# Designing a nanobody against a DUF3658 domain

A tryptophan, the only one in the target sequence, sits in a loop beside a helical surface of mixed charged and hydrophobic residues. Together they form the site studied here, on a DUF3658 domain-containing protein from Bradyrhizobium. Every structure and binding effect below is predicted by computation, and none is measured at the bench.

Target sequence: MLSILDGIMFPMHSLLTVGGKMSPELVDQTILASCKPQFLKVIRIIGDVDRVMNGTKVDFIADRIKALVKAGRLEAAGNLNRWEASEIRLTGK

Starting nanobody (VHH): QVQLVESGGGLVQPGRSLRLSCAASGYTYYIFFLAWYRQAPGKQRELVASIFSRGSTYYADSVKGRFTISRDNGKNTVYLQMNSLKPEDTAVYYCNVPVLDYWGQGTQVTVSS

The two are predicted to dock like this:
Amino acid sequence: MLSILDGIMFPMHSLLTVGGKMSPELVDQTILASCKPQFLKVIRIIGDVDRVMNGTKVDFIADRIKALVKAGRLEAAGNLNRWEASEIRLTGK
Amino acid sequence: QVQLVESGGGLVQPGRSLRLSCAASGYTYYIFFLAWYRQAPGKQRELVASIFSRGSTYYADSVKGRFTISRDNGKNTVYLQMNSLKPEDTAVYYCNVPVLDYWGQGTQVTVSS
Repeated sequence: MLSILDGIMFPMHSLLTVGGKMSPELVDQTILASCKPQFLKVIRIIGDVDRVMNGTKVDFIADRIKALVKAGRLEAAGNLNRWEASEIRLTGK
Repeated sequence: QVQLVESGGGLVQPGRSLRLSCAASGYTYYIFFLAWYRQAPGKQRELVASIFSRGSTYYADSVKGRFTISRDNGKNTVYLQMNSLKPEDTAVYYCNVPVLDYWGQGTQVTVSS
């Protein structure tokens, strides 16, 4: 699952949900497209994803961020159980 | 330049209500993404509620069911309706534009008998 996000170009326009509002792959792709090598606040990333993905819930986005950090695709500063006080960035390689 | 002006704070008894306003200038009206934070004496500033560009909302667990965030894009203003106020809600309330990391000056809310 993790490797399917490598090298995929992300659309930055409005996305339609696939199979309802529970398409983790599209949400993951959008999260990664919004992140940078420098730390950004998690609430900023959630806002970017919400702007382009209609109907995706904040808690679901936060859970996918945790999953991407666990998978090594993102690095976190702070405790992601308290995402409202945390920052994330793309993992260096 | 973006400016944020909070208003609506005050001294109220427990169980009462207040409505805070955050008026913004210099910001794009139809993609308005804004958060309310609060800071109690001796504590770190914490997120209370947010309204995102497409209108979805987030609430901290401590305020769910009591607070409602809403937006009037025509007035470039975001509101925080605070019902069933508790002494634990005593704090300075700040509005913040997360994309730009701009903050207002804050408005004091004091909940005390």

Numbering runs sequentially along each chain and follows no antibody scheme. Mutations are always in the binder, and each variant is made from and compared with the current lead, initially the starting nanobody.

## 1. What does p.Phe33Tyr do in CDR1?

Predicted affinity decreases. The binder's Phe33 lies against Ile43, Arg44 and Gly47 of the target helix. Tyrosine keeps the last two and hydrogen-bonds to the Arg44 backbone, but loses Ile43. The new polar bond apparently does not repay the lost hydrophobic contact.

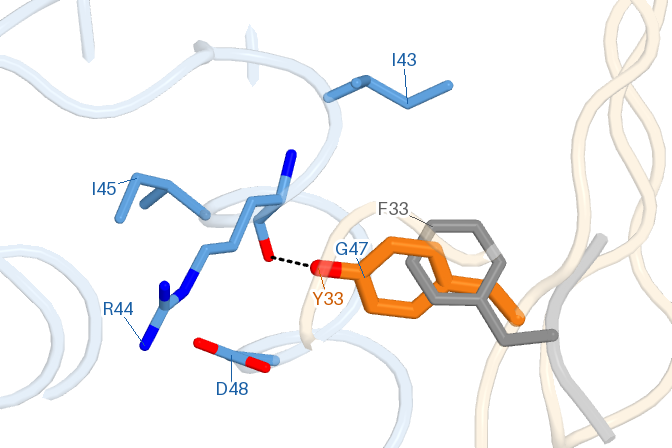
Binder mutation p.Phe33Tyr near Ile43, Arg44 and Gly47, with the old side chain gray, the new one orange and target residues blue. In every panel, a dashed line is a polar contact in that particular model; the text counts only contacts that most of the models share.

## 2. How does p.Arg54His fare in CDR2?

This variant is a poorer predicted binder. The binder's Arg54 hydrogen-bonds to the backbone of target Asp50 and Arg51, bonds to Asp50 through its own backbone, and rests against both residues and Asn54. Histidine retains only packing on Arg51 and Asn54, probably because it lacks arginine's reach and array of donors.

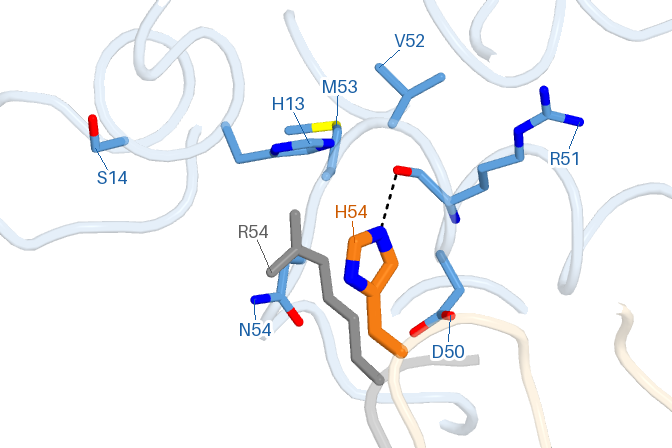
p.Arg54His beside target Asp50, Arg51 and Asn54.

## 3. What follows from p.Phe52Lys + p.Arg54Thr?

Predicted affinity decreases sharply, and the complex cannot be modelled reliably. In the current lead, CDR2's Phe52 covers target Ile43, Ile46, Gly47, Asp50 and Val58. Lysine brings a charge to this largely nonpolar patch, while threonine is probably too short to replace the bonds of Arg54. Either could contribute.

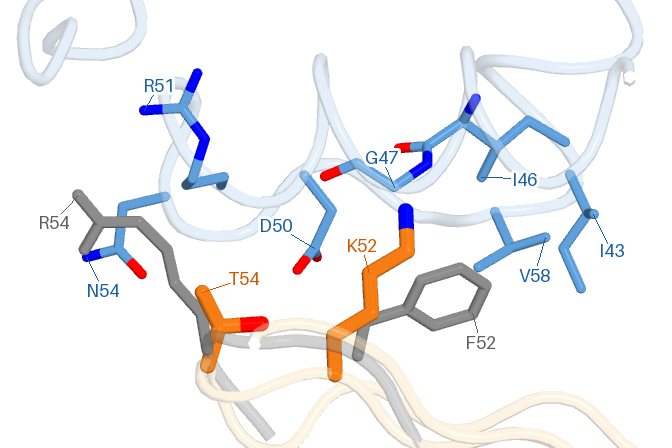
p.Phe52Lys + p.Arg54Thr laid onto the earlier design's pose, near target Ile43, Ile46, Asp50 and Arg51.

## 4. What happens with p.Pro98Leu in CDR3?

The variant scores far below the current lead, with no dependable binding pose. Pro98 only grazes target Ile43, so its contacts do not explain the drop. Proline restricts the backbone and may help shape this short loop.

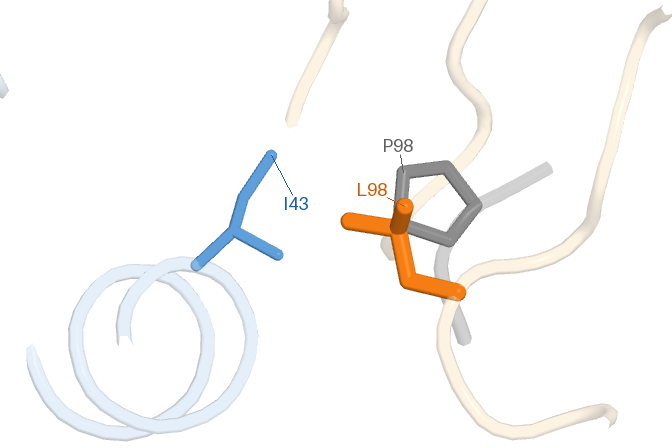
p.Pro98Leu next to target Ile43.

## 5. Where does p.Phe52Leu + p.Arg54Gly rank?

It is a much poorer predicted binder, and its placement on the target is uncertain. Leucine keeps position 52 hydrophobic but lacks the broad ring that spans target Ile43, Ile46 and Val58. Glycine removes the side chain that bonds to the target backbone at Asp50 and Arg51. The two effects cannot be separated here.

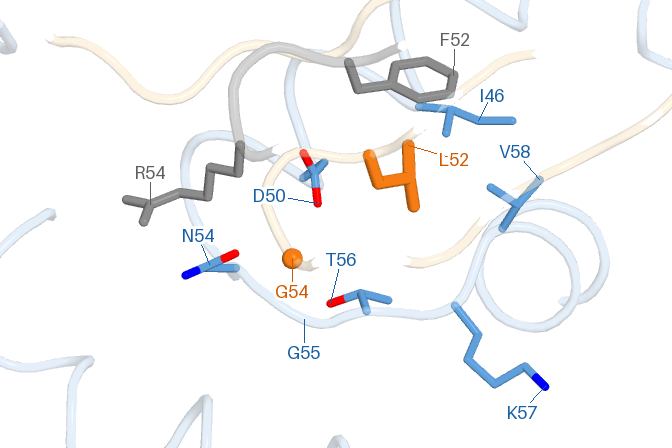
p.Phe52Leu + p.Arg54Gly near target Ile46, Asp50, Asn54 and Val58.

## 6. What is the effect of p.Phe52Asp + p.Ser56Trp?

A large decrease in predicted affinity results, again without a trustworthy pose. Aspartate would put a negative charge on the hydrophobic patch, close to the target's own Asp50. Tryptophan replaces the small CDR2 hydroxyl that hydrogen-bonds to Asp50. Repulsion and crowding are both plausible causes.

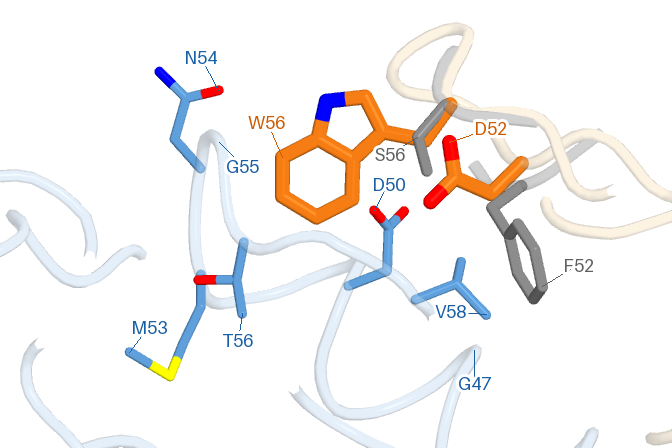
p.Phe52Asp + p.Ser56Trp laid onto the earlier design's pose, near target Gly47, Asp50 and Val58.

## 7. How does p.Arg54Leu compare?

It scores below the current lead. Like histidine, leucine leans on target Arg51 and Asn54 but makes none of the hydrogen bonds to Asp50 and Arg51. Two different side chains give the same pattern, suggesting that packing alone is not enough here.

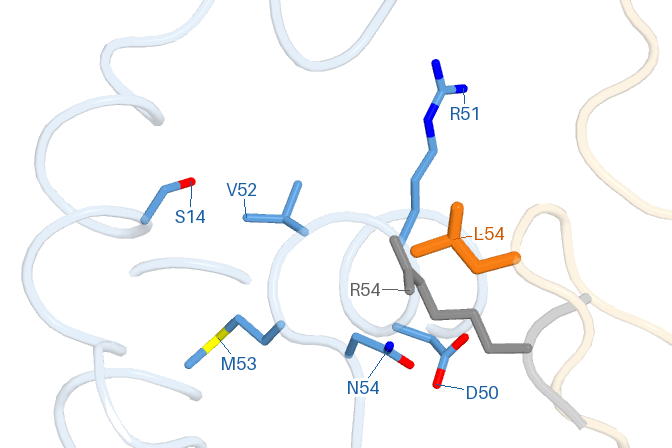
p.Arg54Leu beside target Asp50, Arg51 and Asn54.

## 8. What does p.Phe52Thr change?

Predicted affinity decreases steeply, and no convincing pose emerges. This time position 52 changes alone, so losing phenylalanine is sufficient for a large drop. Small, polar threonine presumably leaves much of the target surface around Ile43, Ile46, Gly47 and Val58 uncovered.

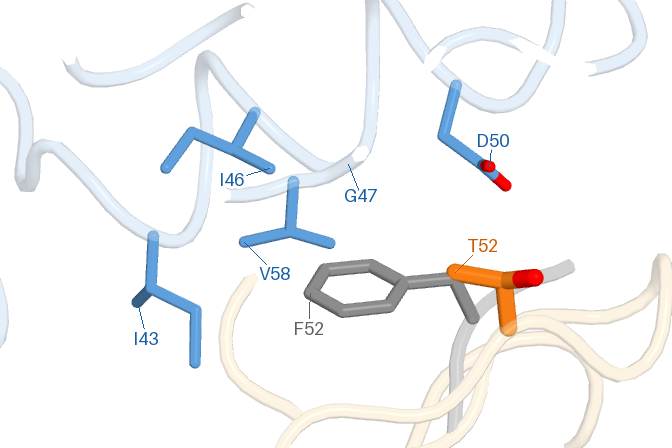
p.Phe52Thr laid onto the earlier design's pose, facing target Ile43, Ile46, Gly47, Asp50 and Val58.

## 9. What comes of p.Phe33Glu?

The result is a poorer predicted binder. Glutamate forms a salt bridge with target Arg51 but gives up the ring's packing on Ile43, Arg44 and Gly47. The binder's Ser53 also loses contact with Arg51. As with tyrosine, a polar gain seems not to offset lost packing.

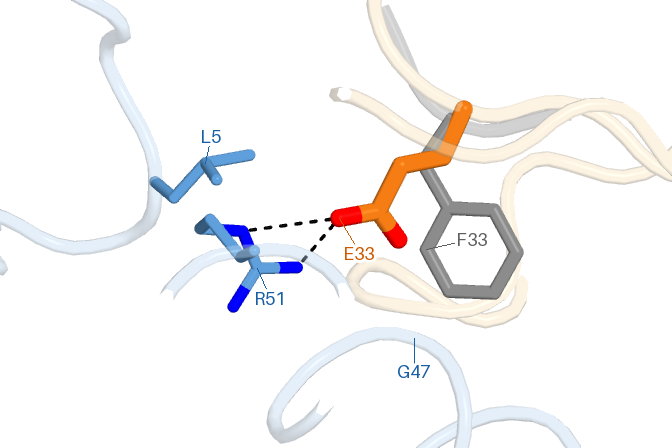
p.Phe33Glu near target Gly47 and Arg51, with the old binder laid onto the new pose.

## 10. What does p.Leu100Ile do in CDR3?

Predicted affinity increases, and this variant becomes the current lead. Neither leucine nor isoleucine makes a lasting contact with the target, so the interface offers no explanation. Isoleucine branches closer to the backbone and might influence the loop's shape. Ile100 is carried forward.

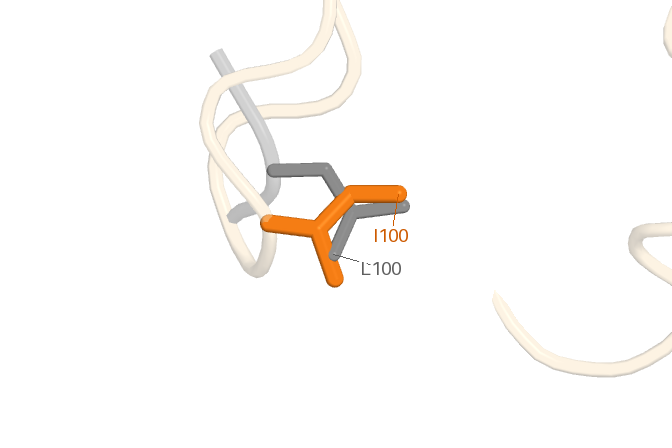
p.Leu100Ile, with no target residue close enough to be drawn.

## 11. How does p.Tyr58Thr fare in CDR2?

The variant scores below the current lead. The binder's Tyr58 packs against target Trp83, whereas threonine merely brushes target Val58. Framework residue Leu47 also loses Trp83, and the binder's Ser56 loses its bond to Asp50. An aromatic ring probably helps seat this side of the nanobody against the tryptophan loop.

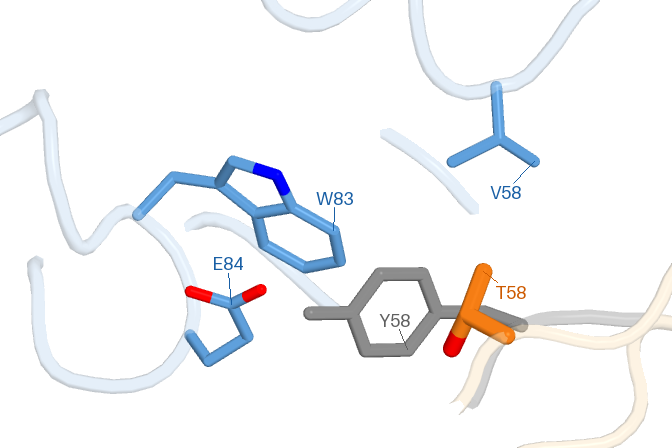
p.Tyr58Thr near target Val58, Trp83 and Glu84.

## 12. Where does p.Arg54Leu + p.Tyr58His rank?

This pair makes a poorer predicted binder. Histidine keeps a ring against target Trp83, adds packing on Val58 and hydrogen-bonds to Glu84, although the binder's Leu47 loses Trp83. Leu54 again lacks arginine's hydrogen bonds. Since p.Arg54Leu already lowers predicted affinity alone, histidine's own effect remains unclear.

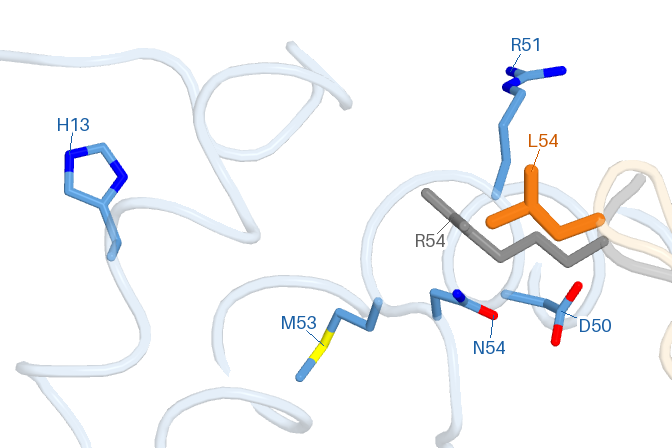
The p.Arg54Leu mutation of this variant, near target Asp50, Arg51 and Asn54.

## 13. What follows from p.Pro98Val + p.Asp101Glu?

Predicted affinity decreases. Valine packs against target Arg44, which Pro98 only skims in the current lead. Meanwhile, the salt bridge from Asp101 to target Lys41 disappears, as the longer glutamate finds no steady partner despite its identical charge. The lost bridge, an altered CDR3 backbone or both may be responsible.

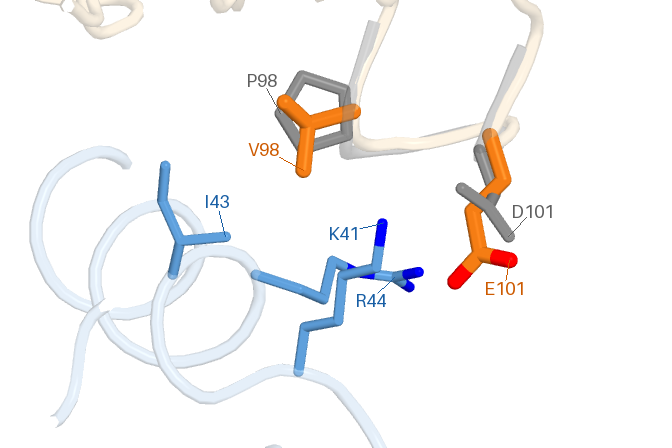
p.Pro98Val + p.Asp101Glu near target Lys41, Ile43 and Arg44.

## 14. What is the effect of p.Tyr58Trp + p.Val99Trp?

The variant is a better predicted binder and becomes the current lead, so both mutations are carried forward. Trp58 keeps the packing on target Trp83 and extends it to Glu84. In CDR3, Trp99 preserves valine's backbone hydrogen bond to target Arg44, adds a hydrogen bond to Asp48 and lies against Arg51. An indole suits such a surface because it offers both an NH donor and a flat face.

The binder's Ser56 loses its bond to Asp50, and its Asp101 loses the bridge to Lys41. The new contacts appear to outweigh these losses, though neither tryptophan can be credited alone.

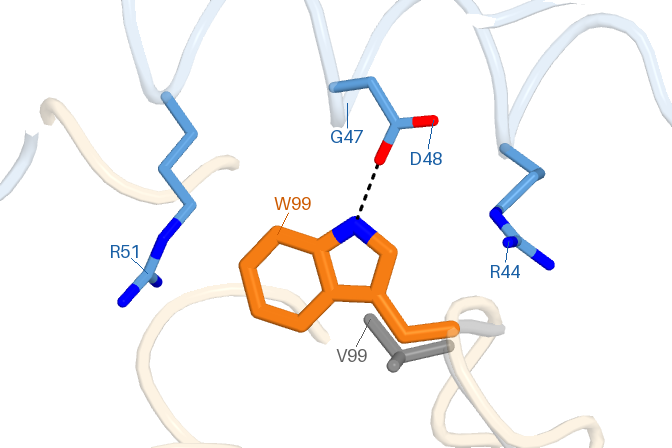
The p.Val99Trp mutation of this variant, among target Arg44, Gly47, Asp48 and Arg51.

## 15. What happens with p.Phe52Val + p.Pro98Ala?

Predicted affinity decreases greatly, and the pose is left unresolved. Valine is hydrophobic but probably too small for the target patch that Phe52 covers. Alanine removes the backbone constraint of Pro98, which lightly touches target Ile43 and Arg44. Earlier single mutations show that both positions are sensitive, so either could account for the loss.

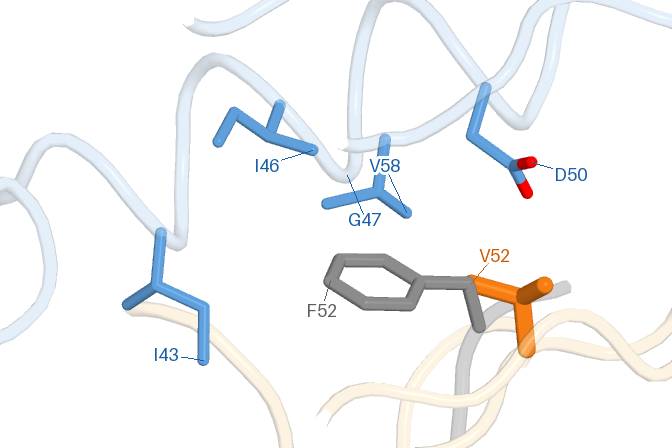
The p.Phe52Val mutation of this variant laid onto the earlier design's pose, facing target Ile43, Ile46 and Val58.

## 16. What does p.Ser50Thr change in CDR2?

Predicted affinity is essentially unchanged, and the current lead keeps Ser50. Threonine's extra methyl group turns a glancing touch on target Ile43 into real packing. The position seems to tolerate this small addition without gaining from it.

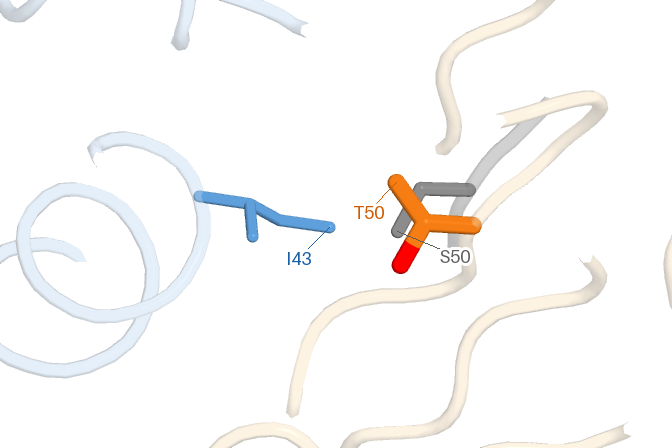
p.Ser50Thr next to target Ile43.

## 17. How does p.Phe33Met + p.Pro98Leu compare?

It scores far below the current lead. Methionine retains target Gly47 but loses the ring's contacts with Ile43 and Arg44. Leu98 packs on Ile43, while the binder's Trp99 loses its hydrogen bond to Asp48. That fits a role for proline in positioning CDR3, although methionine may share the responsibility.

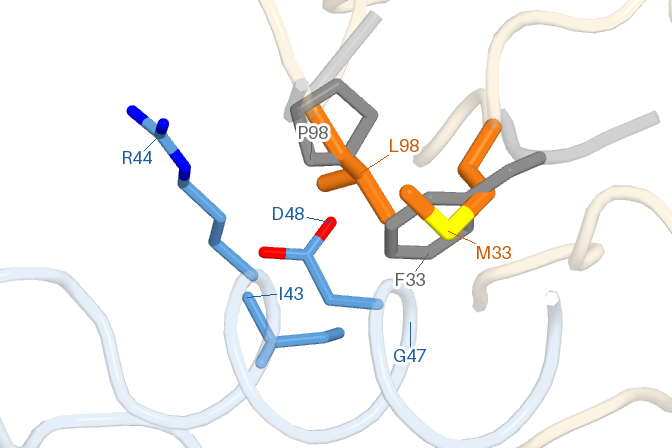
p.Phe33Met + p.Pro98Leu near target Ile43, Arg44, Gly47 and Asp48.

## The final design and what the target wants

The best design overall is variant 14, carrying p.Tyr58Trp + p.Val99Trp + p.Leu100Ile. It is a far better predicted binder than the starting nanobody, and its modelled interface is moderately confident.

Final sequence: QVQLVESGGGLVQPGRSLRLSCAASGYTYYIFFLAWYRQAPGKQRELVASIFSRGSTWYADSVKGRFTISRDNGKNTVYLQMNSLKPEDTAVYYCNVPWIDYWGQGTQVTVSS

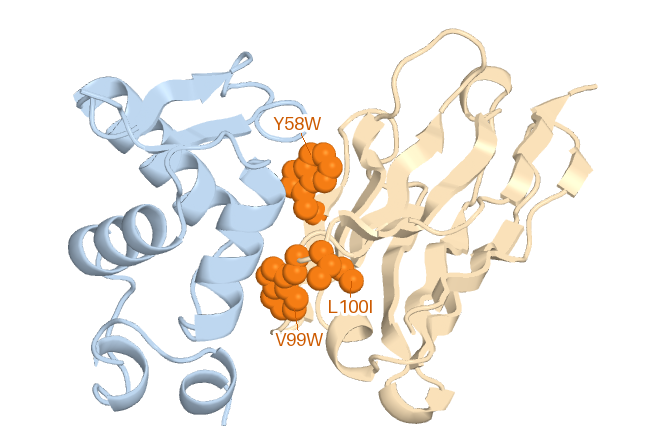
The whole final complex, with the target pale blue, the binder pale orange and side chains that differ from the start as orange spheres.

The predictions favor aromatic cover for the target helix around Ile43 and Gly47, where glycine's lack of a side chain leaves room for flat rings. Binder Phe52 and Phe33 provide that cover. Further along, they favor the long, hydrogen-bonding Arg54 against target Asp50 and Arg51, with the backbone of binder Ser53 also bonding to Asp50.

Tryptophans at binder positions 58 and 99 are favored as a pair, one facing target Trp83 and Glu84 and the other Arg44, Asp48 and Arg51. Framework Leu47 adds packing on Ile43 and Glu84. In CDR3, Pro98 and Ile100 are preferred, perhaps for loop shape.

The predictions argue against smaller or charged residues at binder position 52, replacing Phe33, Arg54 or Pro98, and shrinking position 58 to threonine. On this target, a new hydrogen bond or salt bridge is no guarantee of higher predicted affinity, especially when it costs aromatic packing.